# Fitting a nanobody to a helical patch of mixed chemistry

A surface that interleaves nonpolar and charged side chains poses an awkward problem: a binder must cover the former without cutting the latter off from water or polar partners. Such a patch was the site here, on a cytochrome C-type biogenesis protein from Citrobacter freundii. All structures and binding effects described were predicted by computer, and none was measured.

Target sequence, possibly a single domain: MQGQPLLLSPQVPGDKIVSQAVIRHMLQKAIDRKSFELMAQPIVSTMLVVQPIVSTTGLTRYHEILIRIKMVDGKLIFPDTILPVAREAGLLPALDITVIEQTFRFIQSRQKSDPNSHFSINLTPDSLNKIDFLDNVFTLFRKYSIAPKRIIFEVIESDIIDNANVTDVLRALRKAGSKIAIDDFGSGASSYSRLRTLDADILKN

Starting nanobody: QVQLQESGGGLVQAGGSLRLSCAASGSITDDNIMTWYRQAPGKQREWVATMLTERLLLYASSVEGRFTLSRDNAKNTVYLQMNSLKPEDTAVYYCNLTEGFKHYWGQGTQVTVSS

Co-folded model of the target and the binder:
Amino acid sequence: MQGQPLLLSPQVPGDKIVSQAVIRHMLQKAIDRKSFELMAQPIVSTMLVVQPIVSTTGLTRYHEILIRIKMVDGKLIFPDTILPVAREAGLLPALDITVIEQTFRFIQSRQKSDPNSHFSINLTPDSLNKIDFLDNVFTLFRKYSIAPKRIIFEVIESDIIDNANVTDVLRALRKAGSKIAIDDFGSGASSYSRLRTLDADILKN
Amino acid sequence: QVQLQESGGGLVQAGGSLRLSCAASGSITDDNIMTWYRQAPGKQREWVATMLTERLLLYASSVEGRFTLSRDNAKNTVYLQMNSLKPEDTAVYYCNLTEGFKHYWGQGTQVTVSS
Repeated sequence: MQGQPLLLSPQVPGDKIVSQAVIRHMLQKAIDRKSFELMAQPIVSTMLVVQPIVSTTGLTRYHEILIRIKMVDGKLIFPDTILPVAREAGLLPALDITVIEQTFRFIQSRQKSDPNSHFSINLTPDSLNKIDFLDNVFTLFRKYSIAPKRIIFEVIESDIIDNANVTDVLRALRKAGSKIAIDDFGSGASSYSRLRTLDADILKN
Repeated sequence: QVQLQESGGGLVQAGGSLRLSCAASGSITDDNIMTWYRQAPGKQREWVATMLTERLLLYASSVEGRFTLSRDNAKNTVYLQMNSLKPEDTAVYYCNLTEGFKHYWGQGTQVTVSS
């Protein structure tokens, strides 16, 4: 049976202008409250994964965690607008940790009803370059008792170019039990040799 | 409040070995994450190795195969065995204990590898 269409990016009317100051304020508020309006969407893309026979019977589900800002008029602001503002304001490391923590709370709250789902979380190079990022992520795994194998960490291919520290952090997450996905693979920036040293589990277009 | 003391640094010729120690003032448990960092002159501090558990040890690519973590629970001490040292390993080495989101740092120990 053919699955649903690939979930690459949400379709958004992109012409509306939202002040960077408003976006920065809402990001800081969400970070302070440790609460975003996160959306977990099933992944419909095909991935090459080593799977037990049991997982092919529909027991394993995959979700991508997507950040949104919901305005008072109900309009949604999407990552293409959010991430540049967060980067300029220096908020990306705190944002990424907040998303990870909220995701882990969600997984923990659903452990009985959904013990086998996997969750994909996007990471920025800004976070991966923070000296304490790896330790903070491992602390979150322990705080919420999340098995690392349930988490797929996604990075964009261009973000890992010429950045050995990013590669080392991603490999550490993988060795701890998580999977690594490279998004926008083949966008033209990465050498294949850097991807081999990362030993990525999933390549996405 | 946990205090950390690094020791074991010094001057060694390339190809030599050193063992660094990080002694904690309190008990180290599997809830603690012990990490070694290093900082060479003029460079940013970089990650070297992390002990998540006694059996889950993570290493930066620049040191994997040469450096080995171990722990002595009776002494509340983590060790970094550094073999096949290179001049590029010259740095101040810091240990870090992470408990929750609190980070405790030692004052560092100098390792100098002469060519």

Numbering is sequential along each chain and follows no antibody scheme. The target presented nonpolar I131, L134, F138, L140 and A172 among acidic D135 and D168, polar N136 and T139, and basic R142 and K175. The nanobody met them with its three CDR loops and its framework. Each candidate carried binder mutations and was compared with the reference, the best design up to that point.

## 1. Y59L

The Y59L candidate was predicted to bind about as well as the starting design. In CDR2, Y59 had only grazed target R171, and leucine found no lasting partner. Framework R45 also lost contact with target I131. The tyrosine appeared to contribute little, and the reference stood.

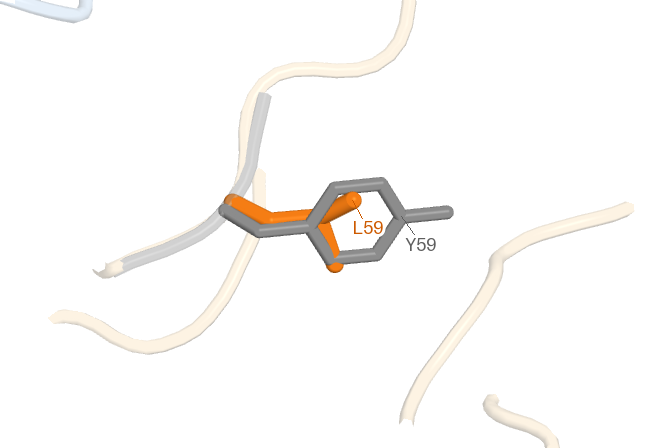
Y59L is shown with no target residue near enough to draw; close-ups colour old side chains gray, new ones orange and target residues blue. The close-ups each come from a single predicted structure, whose polar contacts are dashed; some don't hold up in repeat predictions, and the text doesn't count them.

## 2. L52M

L52M produced looser predicted binding than the reference and was dropped. In CDR2, L52 had rested against target F138 and made a backbone hydrogen bond with target R142. The methionine candidate could not be placed reliably, so its contacts offered no explanation.

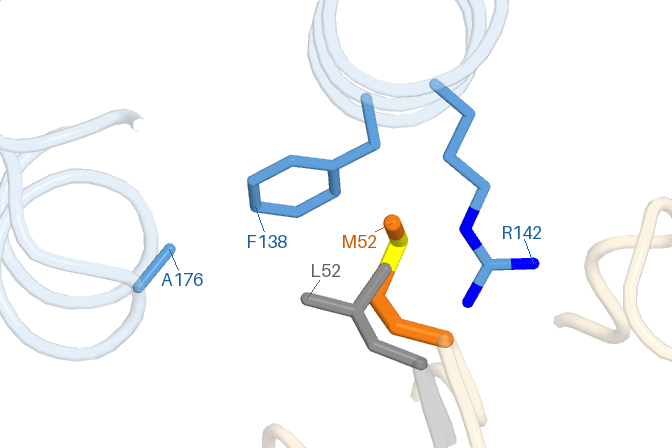
L52M is shown with target F138, R142 and A176.

## 3. N32Q+L52H

N32Q+L52H was judged equivalent to the reference in computed binding. In CDR1, Q32 preserved the backbone hydrogen bond to target R142. H52 kept both of leucine's interactions and also leaned on R142, while binder L56 reached target A176. Added contacts brought no net gain, and neither mutation was kept.

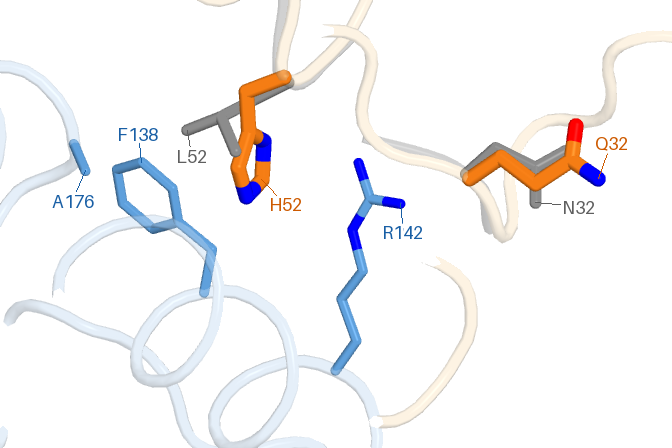
N32Q+L52H is shown with target F138, R142 and A176.

## 4. L52I

The computed outcome of L52I was positive for binding. Isoleucine retained the contact with target F138 and the backbone bond to R142. Binder L56 gained target A176, while framework W47 lost target A172. Isoleucine branches closer to the backbone than leucine and may have fitted F138 better, although the contacts alone did not explain the gain. This candidate became the reference.

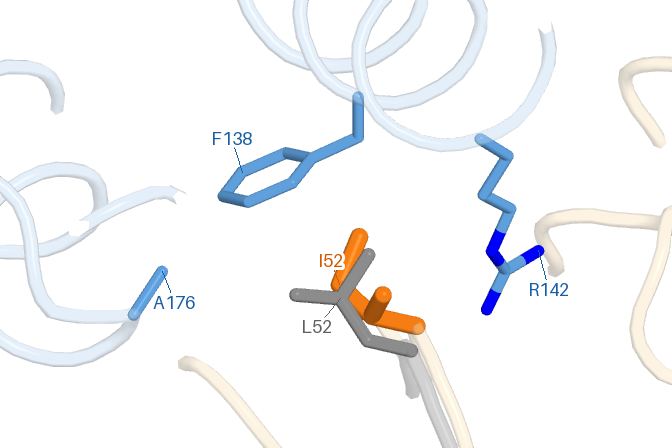
L52I is shown with target F138, R142 and A176.

## 5. N32Q+T98N

The model estimated that N32Q+T98N boosted binding. Q32 again kept its backbone bond to target R142. In CDR3, T98 had touched and hydrogen-bonded to target D135; N98 did both and added bonds to target N136 and T139. Meanwhile, binder T35 and Y37 lost their bonds to D135, and G100 its backbone bond to T139.

An amide both donates and accepts hydrogen bonds, which plausibly suited this polar cluster, but neither mutation was tested alone. Both joined L52I in the reference.

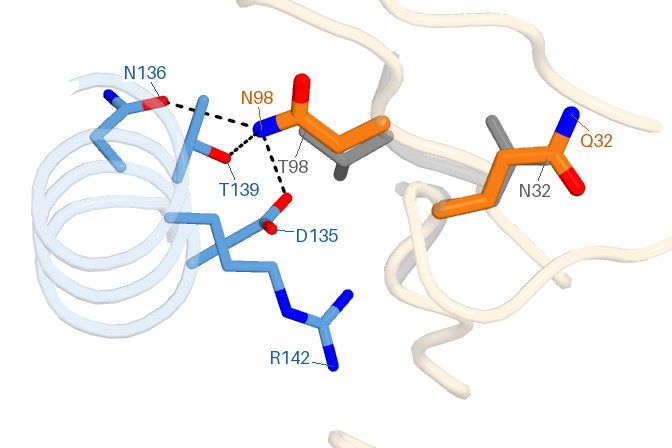
N32Q+T98N is shown with target D135, N136, T139 and R142.

## 6. L58E

The L58E candidate probably bound far worse, according to the model, and was discarded. In CDR2, L58 had nestled against target F138, A172 and K175. No trustworthy pose emerged with glutamate. Although the lysine offered an opposite charge, a carboxylate was likely a poor replacement against the two nonpolar residues.

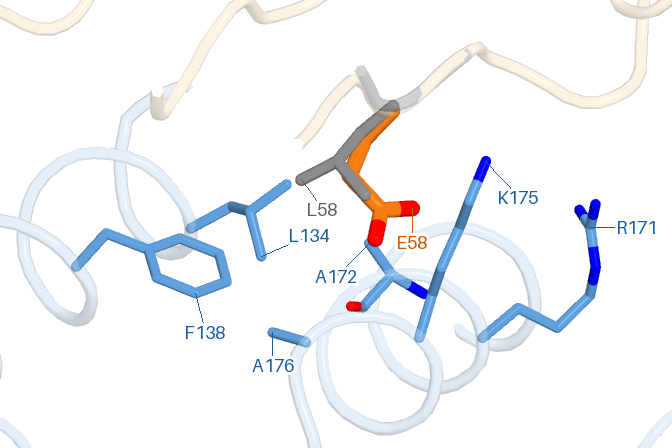
L58E, laid onto the earlier design's pose, is shown with target L134, F138, R171, A172, K175 and A176.

## 7. N98I

N98I produced much looser predicted binding. Isoleucine still touched target D135, but its hydrocarbon side chain could not reproduce asparagine's hydrogen bonds to D135, N136 and T139. Binder T35 and Y37 regained their bonds to D135, apparently without making up the loss. N98 stayed.

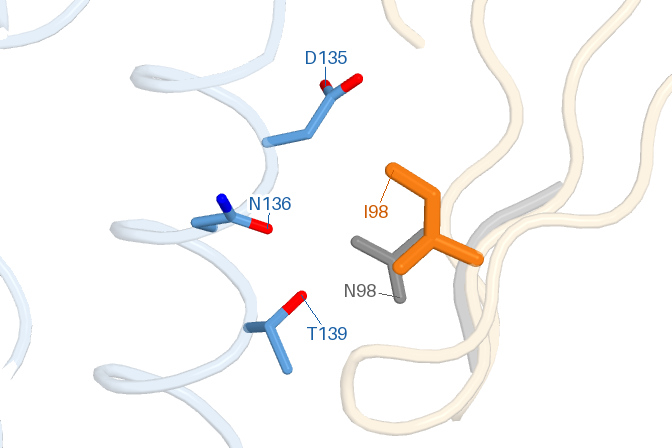
N98I is shown with target D135, N136 and T139.

## 8. I33G

I33G was judged worse than the reference in computed binding. In CDR1, I33 had lain against target F138, whereas glycine merely brushed target D135 and R142. Binder I52 also lost its backbone bond to R142, suggesting that I33 both covered the aromatic ring and supported the neighbouring loop. Isoleucine was retained.

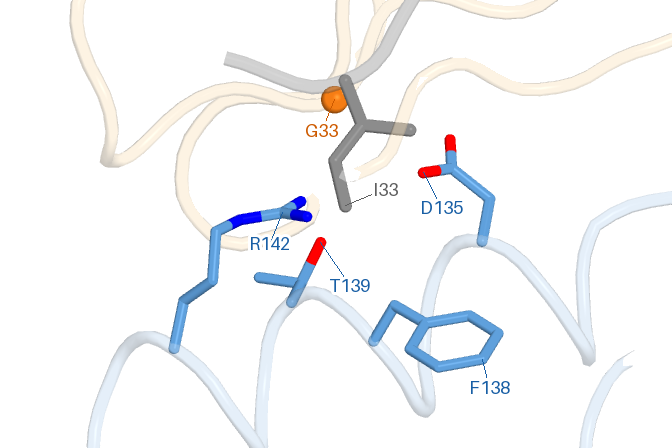
I33G is shown with target D135, F138, T139 and R142.

## 9. L57F+F101Y

The computed outcome of L57F+F101Y was strongly negative for binding. In CDR2, F57 maintained leucine's backbone bond to target K175. In CDR3, F101 had contacted target N136, T139 and L140; tyrosine exchanged T139 for target I97. Binder N98 lost its hold on target D135, which T35 and Y37 engaged instead. The larger side chain at 101 may have displaced CDR3, but L57F could have shared the blame. Both were dropped.

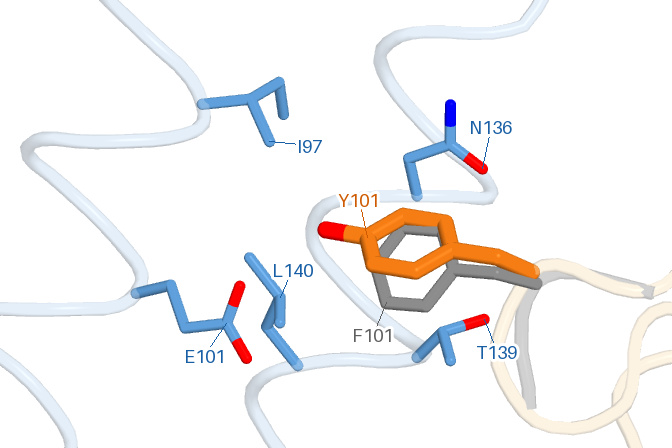
F101Y is shown with target I97, E101, N136, T139 and L140.

## 10. I33P

The model estimated that I33P sharply diminished binding, so it was set aside. Proline gave up target F138 and only skimmed D135 and T139. Two binder hydrogen bonds also vanished, from I52 to R142 and from N98 to D135. Both glycine and proline uncovered F138, and proline's constrained backbone may have added distortion.

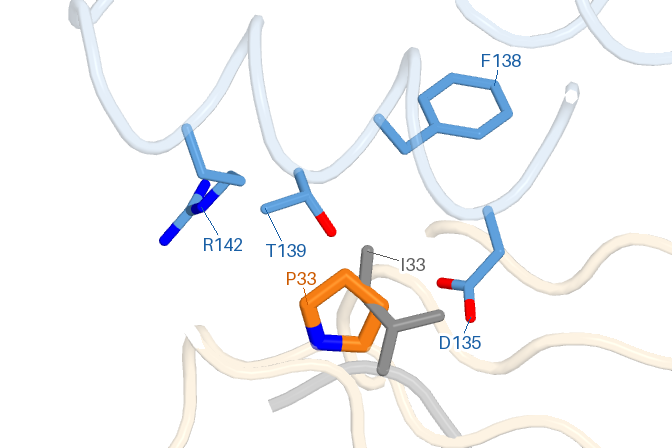
I33P is shown with target D135, F138, T139 and R142.

## 11. L56T+L57Y

The L56T+L57Y candidate was predicted to bind worse. In CDR2, L56 had lain against target K175 and A176, and L57 had made a backbone bond to K175. Neither replacement held a persistent contact. In the framework, Y37 gained a bond to target D135 and E64 a salt bridge with K175, while R45 lost target I131. This stretch of CDR2 seemed to have disengaged, through either mutation or both, and the reference stood.

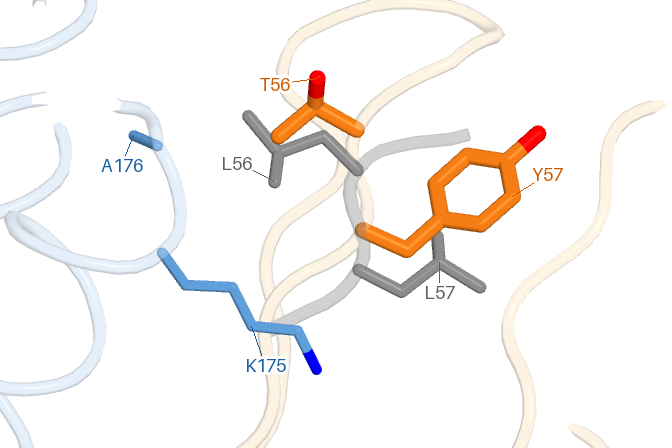
L56T+L57Y is shown with target K175 and A176.

## 12. D31Q+L56Y

D31Q+L56Y produced far looser predicted binding. In CDR1, position 31 remained at the fringe of target R142. Y56 kept target A176 and hydrogen-bonded to its backbone, but lost K175, while binder F101 lost target T139. These modest shifts did not readily explain so large a drop or identify the responsible mutation. Neither was kept.

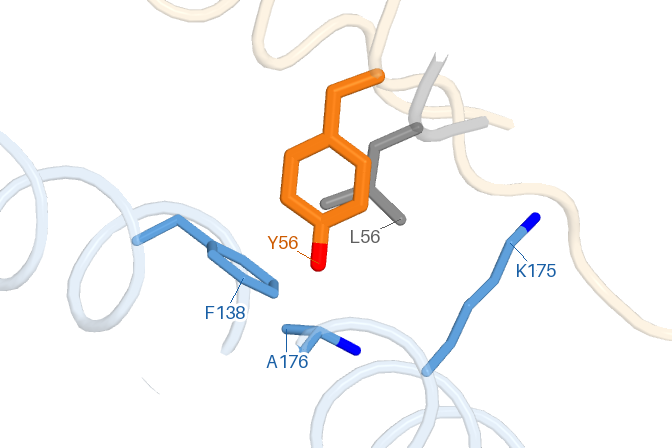
L56Y is shown with target F138, K175 and A176.

## 13. N98Y+F101H

N98Y+F101H was judged far worse in computed binding and was discarded. The original pair had engaged target D135, N136, T139 and L140, but the candidate's placement was too uncertain to interpret. Tyrosine may have crowded the polar cluster, or histidine may have suited L140 poorly; the two effects could not be separated.

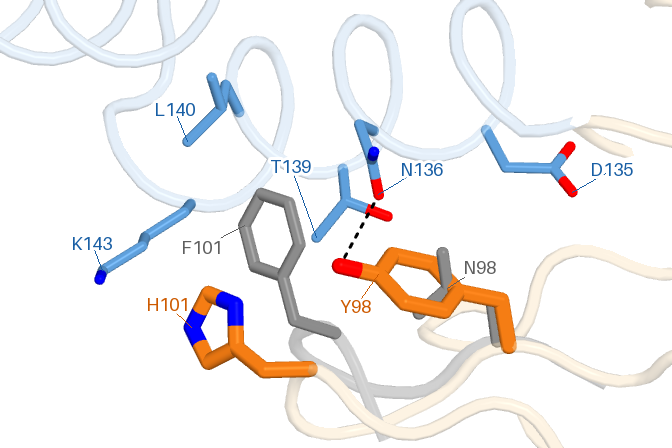
N98Y+F101H is shown with target D135, N136, T139, L140 and K143.

## 14. F101L

The computed outcome of F101L was positive for binding. Leucine preserved phenylalanine's contacts with target N136, T139 and L140. Binder N98 shifted its close packing from D135 to T139, and Y37 regained its bond to D135. A smaller nonpolar side chain may have let CDR3 settle more comfortably. This candidate became the reference.

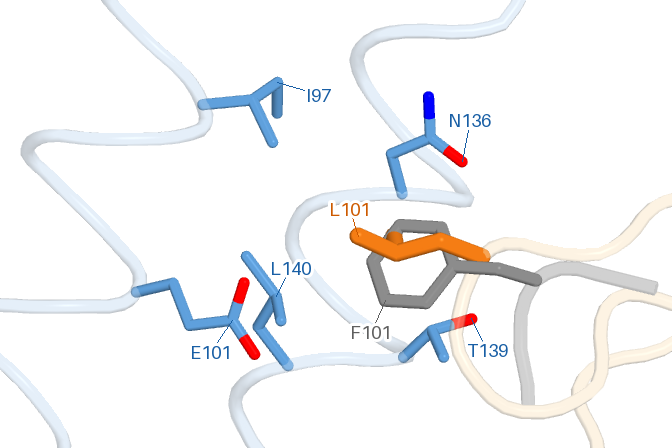
F101L is shown with target I97, E101, N136, T139 and L140.

## 15. D31Y

The model estimated that D31Y left binding essentially unchanged. Aspartate had hardly reached target R142, whereas tyrosine lay against R142 and K143 and made a backbone bond with target T139. Binder N98 swapped its bond to T139 for a backbone one, G100 added another, and L101 reached target I97. The richer contacts yielded no predicted benefit, for no evident reason, so D31 stayed.

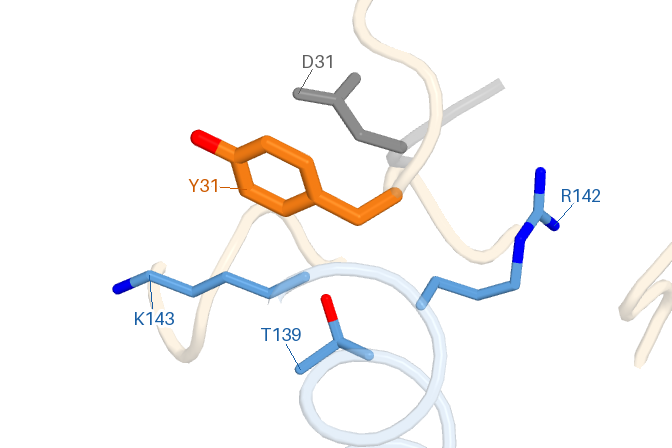
D31Y is shown with target T139, R142 and K143.

## 16. G100D

The G100D candidate was predicted to bind about as well as the reference. In CDR3, glycine had only grazed target T139. Aspartate met target K143 in a salt bridge but also approached the negatively charged target E101. Attraction and repulsion may have cancelled, and the mutation was not kept.

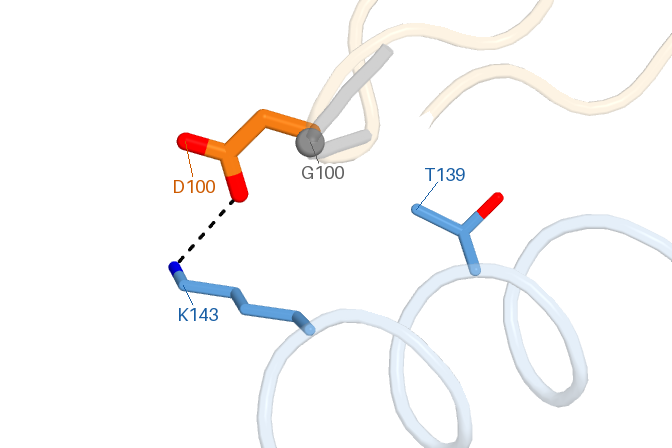
G100D is shown with target T139 and K143.

## The final design

The best design was candidate 14, carrying N32Q+L52I+T98N+F101L. Its predicted binding was far better than that of the start, and its interface was modelled with confidence.

Final sequence: QVQLQESGGGLVQAGGSLRLSCAASGSITDDQIMTWYRQAPGKQREWVATMITERLLLYASSVEGRFTLSRDNAKNTVYLQMNSLKPEDTAVYYCNLNEGLKHYWGQGTQVTVSS

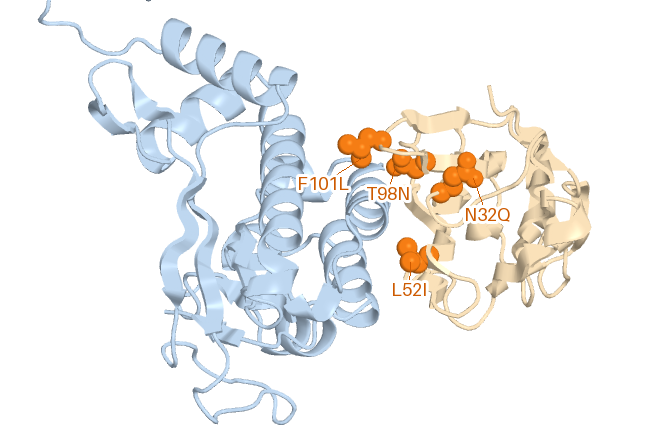
The whole final complex is shown with the target pale blue, the binder pale orange and side chains that differ from the start as orange spheres.

## What the target wanted

The predictions favored nonpolar cover for target F138, supplied by binder I33, I52 and L58, with L56 beside target A176. At the polar cluster of target D135, N136 and T139, they favored a compact hydrogen-bonding residue, N98, with a medium-sized nonpolar neighbour, L101, against target L140.

Several supporting positions were never varied. Binder Y37 and W47 covered target I131 and L134, S61 bonded to target D168, H103 to target N136, and D30 to target R142 through a backbone bond.

The predictions argued against glycine or proline at binder position 33, methionine at 52, an acid at 58 and isoleucine at 98. Replacements at 56 and 57, and polar rings at 101, fared poorly but were tested only in pairs. New contacts at peripheral positions 31 and 100 brought no computed gain. Overall, the model favored conservative changes in shape within the core that preserved the match between nonpolar and polar surfaces.